A minibinder against 6-pyruvoyl-tetrahydropterin synthase

We start with a 71-residue minibinder that lays its strands and a loop against 6-pyruvoyl-tetrahydropterin synthase from Caldisphaera. Every structure and binding outcome here is a prediction, with no experiment behind it.

Here is the target: MNWKLCVSDNISVAMKIKSMGYDIHGHDIKITLCICEKAIDNKPVIDMETLQEKLSTFLKSINRKPLWEVTGNEGTFEDLLFYIKDNINIKNICQISAQIPNKEIYLEI

And here is the starting binder: SIRMTEAELRRKVDAKGRGWDITRSGDLYLVWSARDPGADIETDPTLDVVFRERDGILELIEANPDFDPFR

A model of the two together, with the target as the first chain:
């Protein structure tokens, strides 16, 4: 039996459409990060407030920035999720997702 | 097209209060605002306008069509 614990926060970034030219636009993105833990009786539960604080603190390094400068490459949603995975100091991550109105992308780990 | 100096842009943003911020990326000036009026820029920012700098002049190149902070 496993726990899946998820916390979320929002960022706002600039993105650009690469091909045919230059078109900068903004996205307000809900980031959700989940950890997977084995359920064990009488063990300390992961402090959800600490998990939330870690996510929110890390996301400040992305917030209000051009995404292509933060992630390198084209600065796509996929680049963003891999950047978070590779740089956030949180153990046992099993899912990271980005959500905008009517669209959502998941990275399963 | 809308043009101004960096000093003019910063003055306009300062007049809007603590819910506004400018960041720079190369020749781009990105202007952010809190989505909710009166909120802090940290709470729920959104990109409002983008200027490109050339020879000391900022030219507006992108704007949120639903919001014009410089009218």
């Amino acid at each position: 039996m496993n726990w899946k614990l998820c916390v979320s926060d929002n960022i706002s970034v600039a993105m650009k459409i690469k091909s045919m030219g230059y078109d900068i636009h903004g996205h307000d993105i809900k980031i959700t990060l989940c950890i997977c833990e084995k359920a064990i009786d009488n063990k300390p539960v992961i402090d959800m407030e600490t998990l939330q604080e870690k996510l929110s603190t890390f996301l400040k390094s992305i917030n209000r920035k051009p995404l292509w400068e933060v992630t390198g490459n084209e600065g796509t949603f996929e680049d963003l999720l891999f950047y978070i995975k590779d740089n956030i100091n949180i153990k046992n991550i099993c899912q990271i997702s980005a959500q905008i109105p009517n669209k959502e992308i998941y990275l399963e780990i | 097209s809308i043009r101004m100096t960096e000093a003019e842009l910063r003055r306009k943003v300062d007049a809007k209060g603590r819910g506004w911020d400018i960041t720079r990326s190369g020749d781009l000036y990105l202007v952010w605002s809190a989505r909710d009026p009166g909120a802090d820029i940290e709470t729920d920012p959104t990109l409002d306008v983008v200027f490109r700098e050339r020879d000391g002049i900022l030219e507006l190149i992108e704007a949120n069509p639903d919001f014009d902070p410089f009218r």

The binder's W32 rests against target S12, V13, A14, R64 and K65. Binder D21 and E42 form salt bridges with that same arginine, and I41 and P45 lean on it. Binder L47 covers target A14, H25 and G26, while binder S25 and L30 meet target P66. We compare each design with the parent sequence, the best so far, and carry forward only improvements.

1. Taken on its own, R35Y appears binding-neutral in the prediction. The arginine, in a binder loop, forms a salt bridge with target D28. Tyrosine gives that up and only grazes target R64, while the binder shifts and its G19 backbone gains a hydrogen bond to R64. The bridge seems dispensable, or at least replaceable.

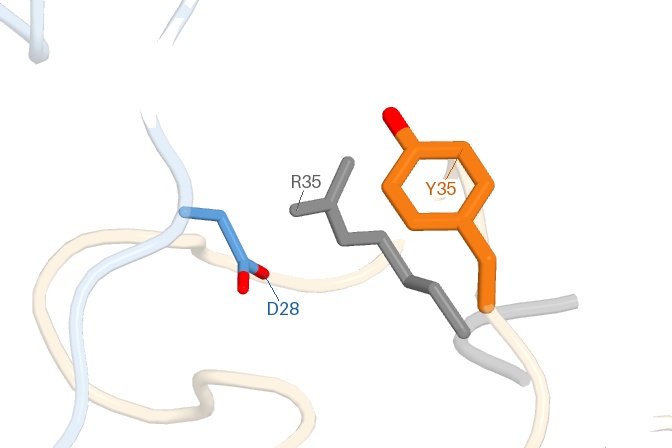
R35Y near target D28, with the old side chain gray, the new one orange and the target blue. In every panel, a dashed line is a polar contact in that particular model; a bond that most other predictions lack is treated as absent in the text.

2. With E62Y, binding is expected to increase greatly over the parent sequence. The glutamate, on the binder's fourth strand, sits near target D23, another negative charge. Tyrosine instead lies against target I24 and H25, plausibly trading repulsion for packing. Binder L28 also reaches target W68, and binder I61 reaches target I24. This becomes our parent sequence.

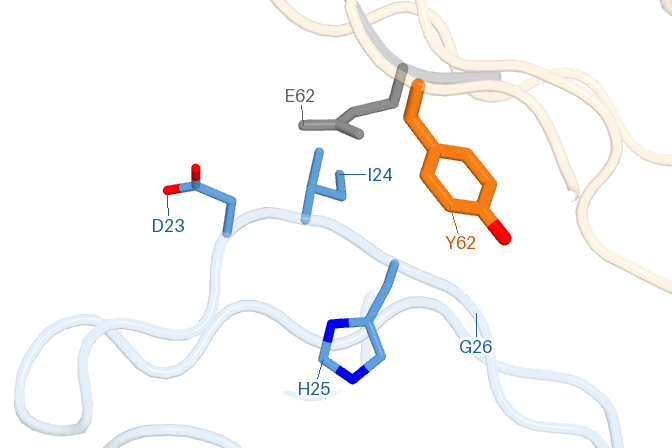
E62Y beside target D23, I24, H25 and G26.

3. I'd call W32K a heavy loser for predicted binding. The tryptophan on the second strand spans the target from S12, V13 and A14 across to R64 and K65. With lysine, the binder cannot be placed reliably. A slim, positive side chain probably makes a poor substitute for a broad ring beside two basic residues.

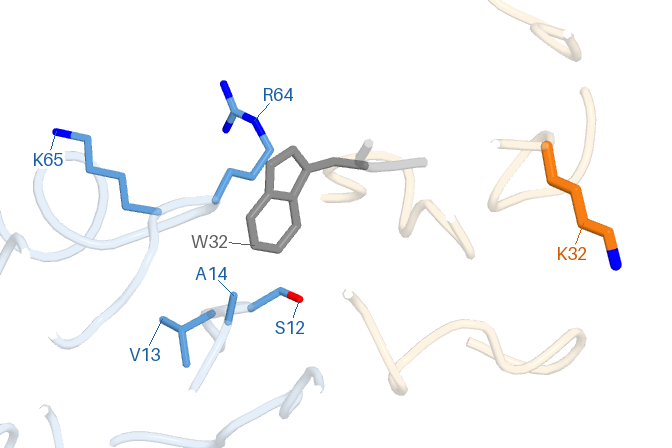
W32K laid onto the earlier pose, with target S12, V13, A14, R64 and K65.

4. By itself, V50N appears to disfavor modelled binding strongly. Valine on the third strand touches target I24, whereas asparagine hydrogen-bonds to that residue's backbone. Binder I61 also loses I24, and binder L47 loses target A14. I infer that the polar bond cannot repay the lost nonpolar packing.

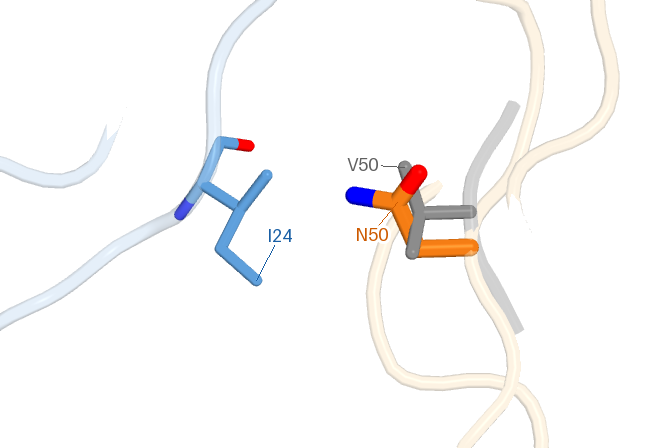
V50N next to target I24.

5. Once we consider L47N, binding is expected to fall far below that of the parent sequence. Leucine, also on the third strand, covers target A14 and G26, and asparagine leaves us without a trustworthy arrangement of the complex. Those small target residues may need a sizeable hydrophobic partner to fill the space above them.

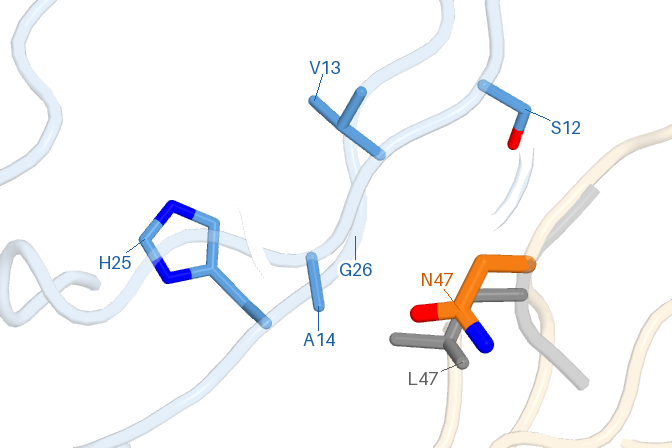
L47N with target S12, V13, A14, H25 and G26.

6. I'd call R35E neutral for predicted binding. The salt bridge to target D28 disappears, and glutamate finds no lasting partner, though binder P45 regains its packing against target S12. Since even a charge reversal is tolerated, this position probably contributes little. We keep the arginine.

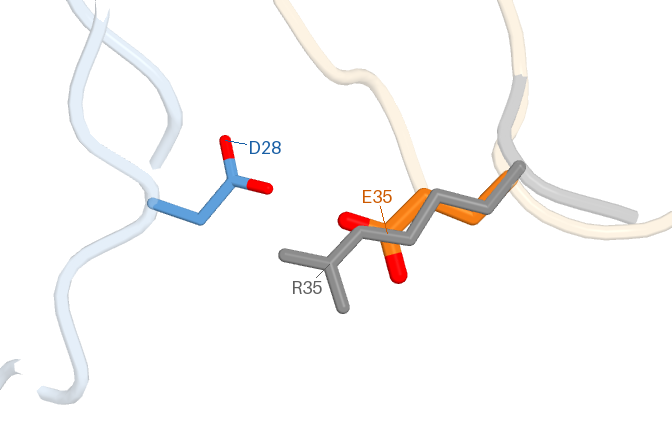
R35E near target D28.

7. Taken alone, I41V is predicted to disfavor binding. This loop isoleucine leans on target R64, and valine, one carbon smaller, scarcely reaches it. Remember that arginine has a hydrocarbon stem as well as a charged tip, so a little extra hydrophobic reach may matter.

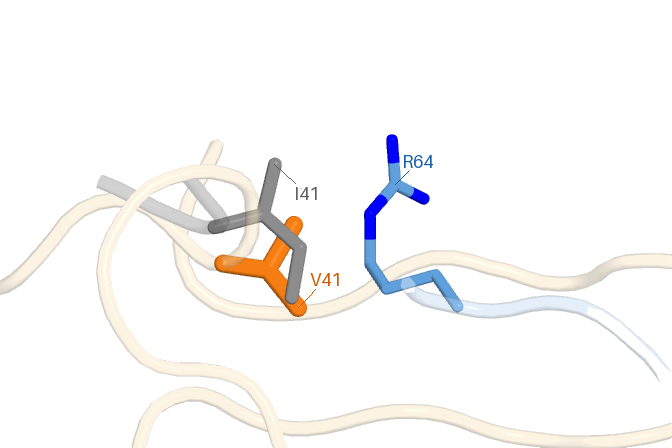
I41V beside target R64.

8. With T46N, we expect binding to drop sharply from the parent sequence. Threonine on the third strand hydrogen-bonds to target D28. Asparagine keeps a backbone link there, touches target S12 and hydrogen-bonds to target R64. But binder D21, I41 and E42 all lose their hold on R64, which likely outweighs the gains.

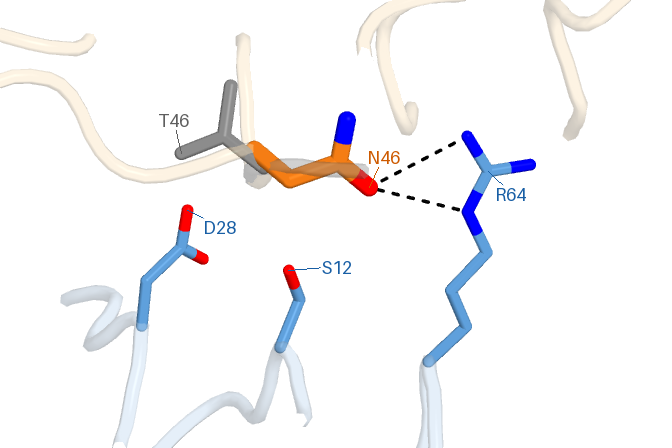
T46N among target S12, D28 and R64.

9. I'd call Y62N a loser for predicted binding, by a wide margin. Where the ring meets target I24 and H25, asparagine only brushes I24. The binder moves, and its I41 and E42 let go of target R64. Asparagine is uncharged too, so tyrosine's advantage over glutamate seems to go beyond removing a charge.

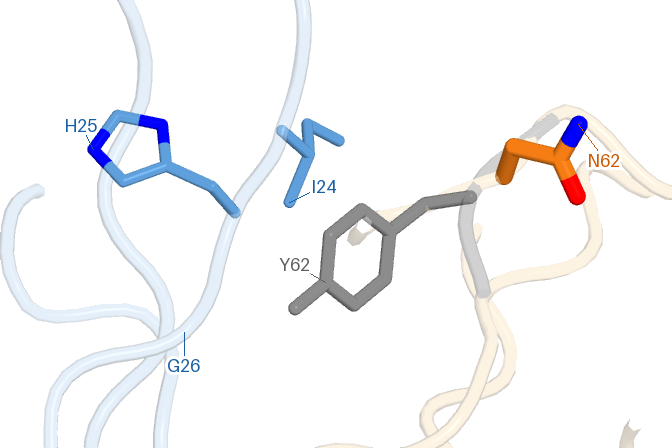
Y62N with target I24, H25 and G26.

10. On its own, E42Q appears to weaken computed binding. Glutamine has nearly the shape of this loop glutamate but cannot form its salt bridge to target R64, and it settles against target P101 as the binder shifts. Binder D21 loses its bridge too, and W32 loses some packing. The charge may help hold the binder in position.

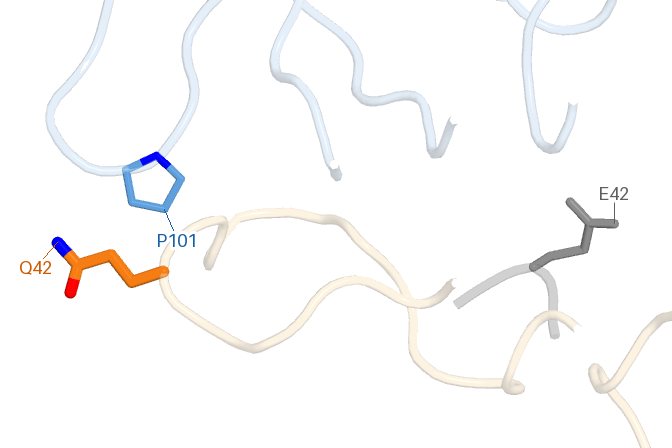
E42Q near target P101, with the old binder laid onto the new pose.

11. For I41Q, binding is expected to decrease relative to the parent sequence. Packing against target R64 gives way to a glancing contact with target P101. The binder repositions and gains backbone hydrogen bonds to R64, but its D21 and E42 bridges break. Isoleucine apparently helps support that arrangement.

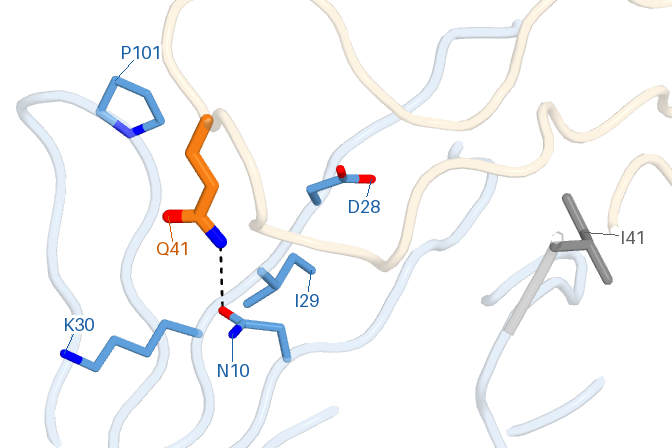
I41Q with target N10, D28, I29, K30 and P101, the old binder laid onto the new pose.

12. I'd count L47Q as a large loss in predicted binding. Glutamine still touches target G26 and adds a backbone hydrogen bond to target S12, but it lacks leucine's contact with target A14. Both amides fare badly here, which suggests that the site prefers a nonpolar side chain.

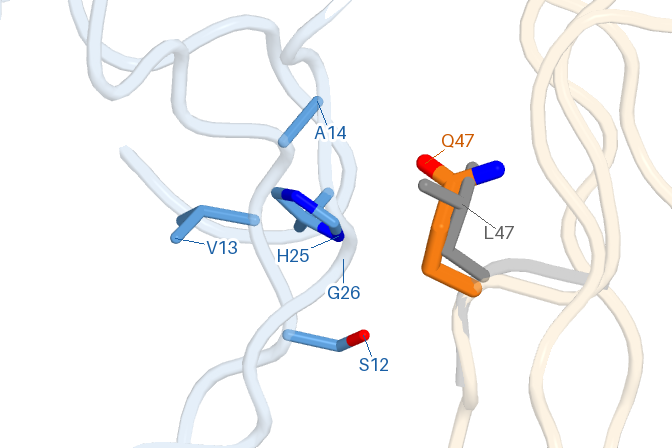
L47Q with target S12, V13, A14, H25 and G26.

13. Taken on its own, E42Y appears to set modelled binding far back. The salt bridge to target R64 goes, and tyrosine finds nothing stable to rest on. The binder shifts, and its I41 comes off R64. As with glutamine, the missing negative charge is a likely cause.

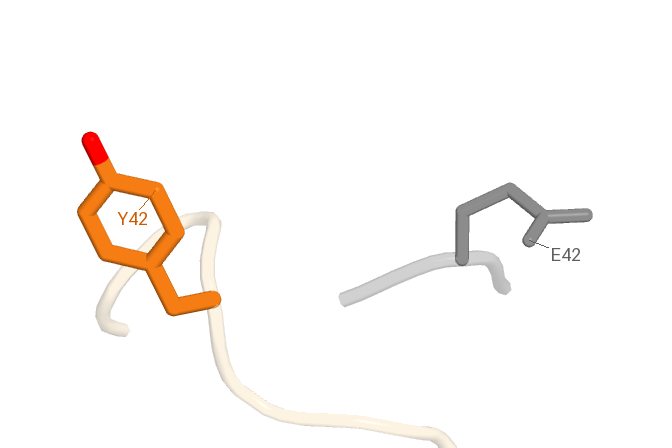
E42Y with the old binder laid onto the new pose and no target residue close enough to draw.

14. Once T23R is in place, binding is expected to rise above that of the parent sequence. Threonine on the first strand hardly reaches target R64. Arginine hydrogen-bonds to its backbone and lies along target K65 and P66, while binder W32 gains hydrogen bonds to target S12. These gains seem to outweigh the nearby positive charge of K65. T23R joins E62Y in the parent sequence.

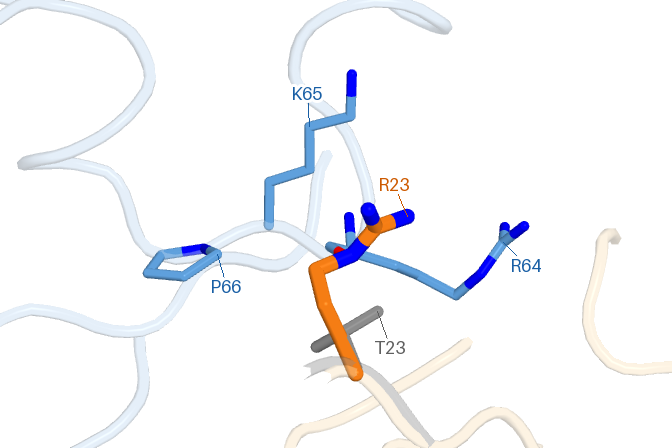
T23R beside target R64, K65 and P66.

15. I'd call W32S a major loser for predicted binding. Tryptophan now hydrogen-bonds to target S12 as well as covering V13, A14, R64 and K65. With little serine, no dependable pose emerges. Together with the lysine result, this suggests that the large ring anchors the interface.

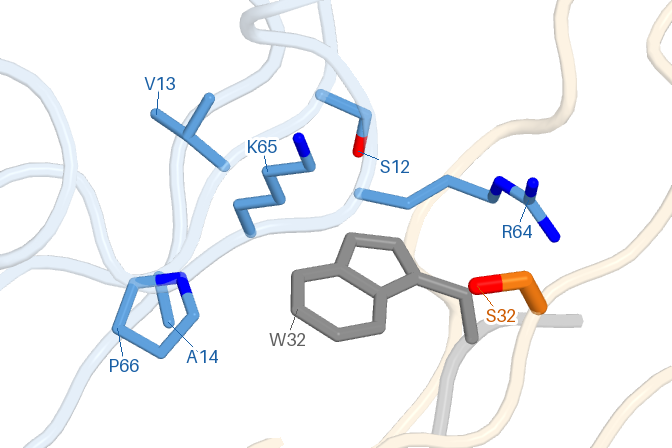
W32S among target S12, V13, A14, R64, K65 and P66.

16. By itself, I41N is predicted to disfavor binding strongly. Asparagine keeps isoleucine's contact with target R64 and even adds hydrogen bonds to it, although binder W32 loses its bond to the backbone of target S12. The contacts don't readily explain so large a drop.

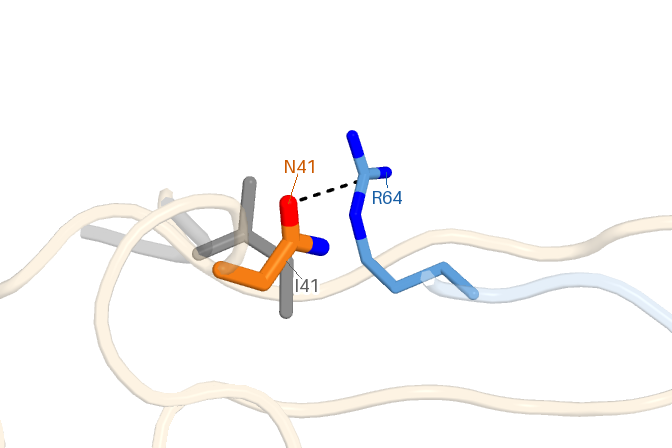
I41N next to target R64.

Our best design, then, carries T23R and E62Y. Its interface is modelled with confidence, and it is predicted to bind far better than the starting design.

Here is its sequence: SIRMTEAELRRKVDAKGRGWDIRRSGDLYLVWSARDPGADIETDPTLDVVFRERDGILELIYANPDFDPFR

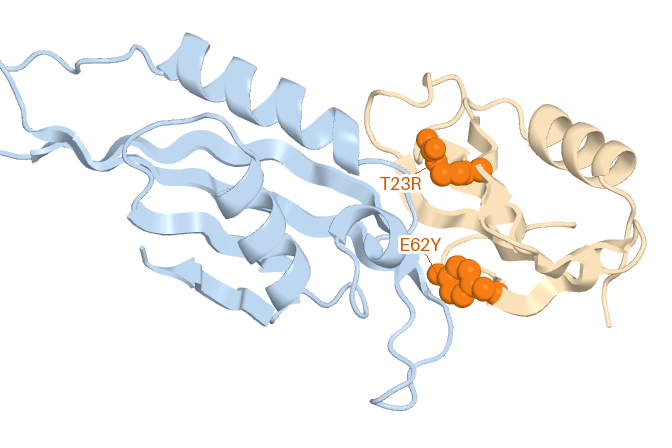
The whole final complex, with the target pale blue, the binder pale orange and the side chains changed from the start as orange spheres.

So what does this target want from a binder? The predictions favor tryptophan at binder position 32, spanning the target's S12 to A14 stretch and its R64 loop, and tyrosine at 62, against target I24 and H25. They favor hydrophobic side chains on the third strand, with L47 over target A14 and G26, and V50 on target I24. Around target R64, they favor isoleucine at 41, a negative charge at 42 alongside the untested D21, and an arginine at 23 that reaches the target's backbone.

Binder position 35 seems forgiving. What the predictions discourage is an acid at 62 near target D23, giving up either aromatic ring, shortening I41, or putting polar amides at 41, 47 or 50. They also prefer threonine to asparagine at 46, where new contacts come at the cost of the salt bridges and packing around target R64.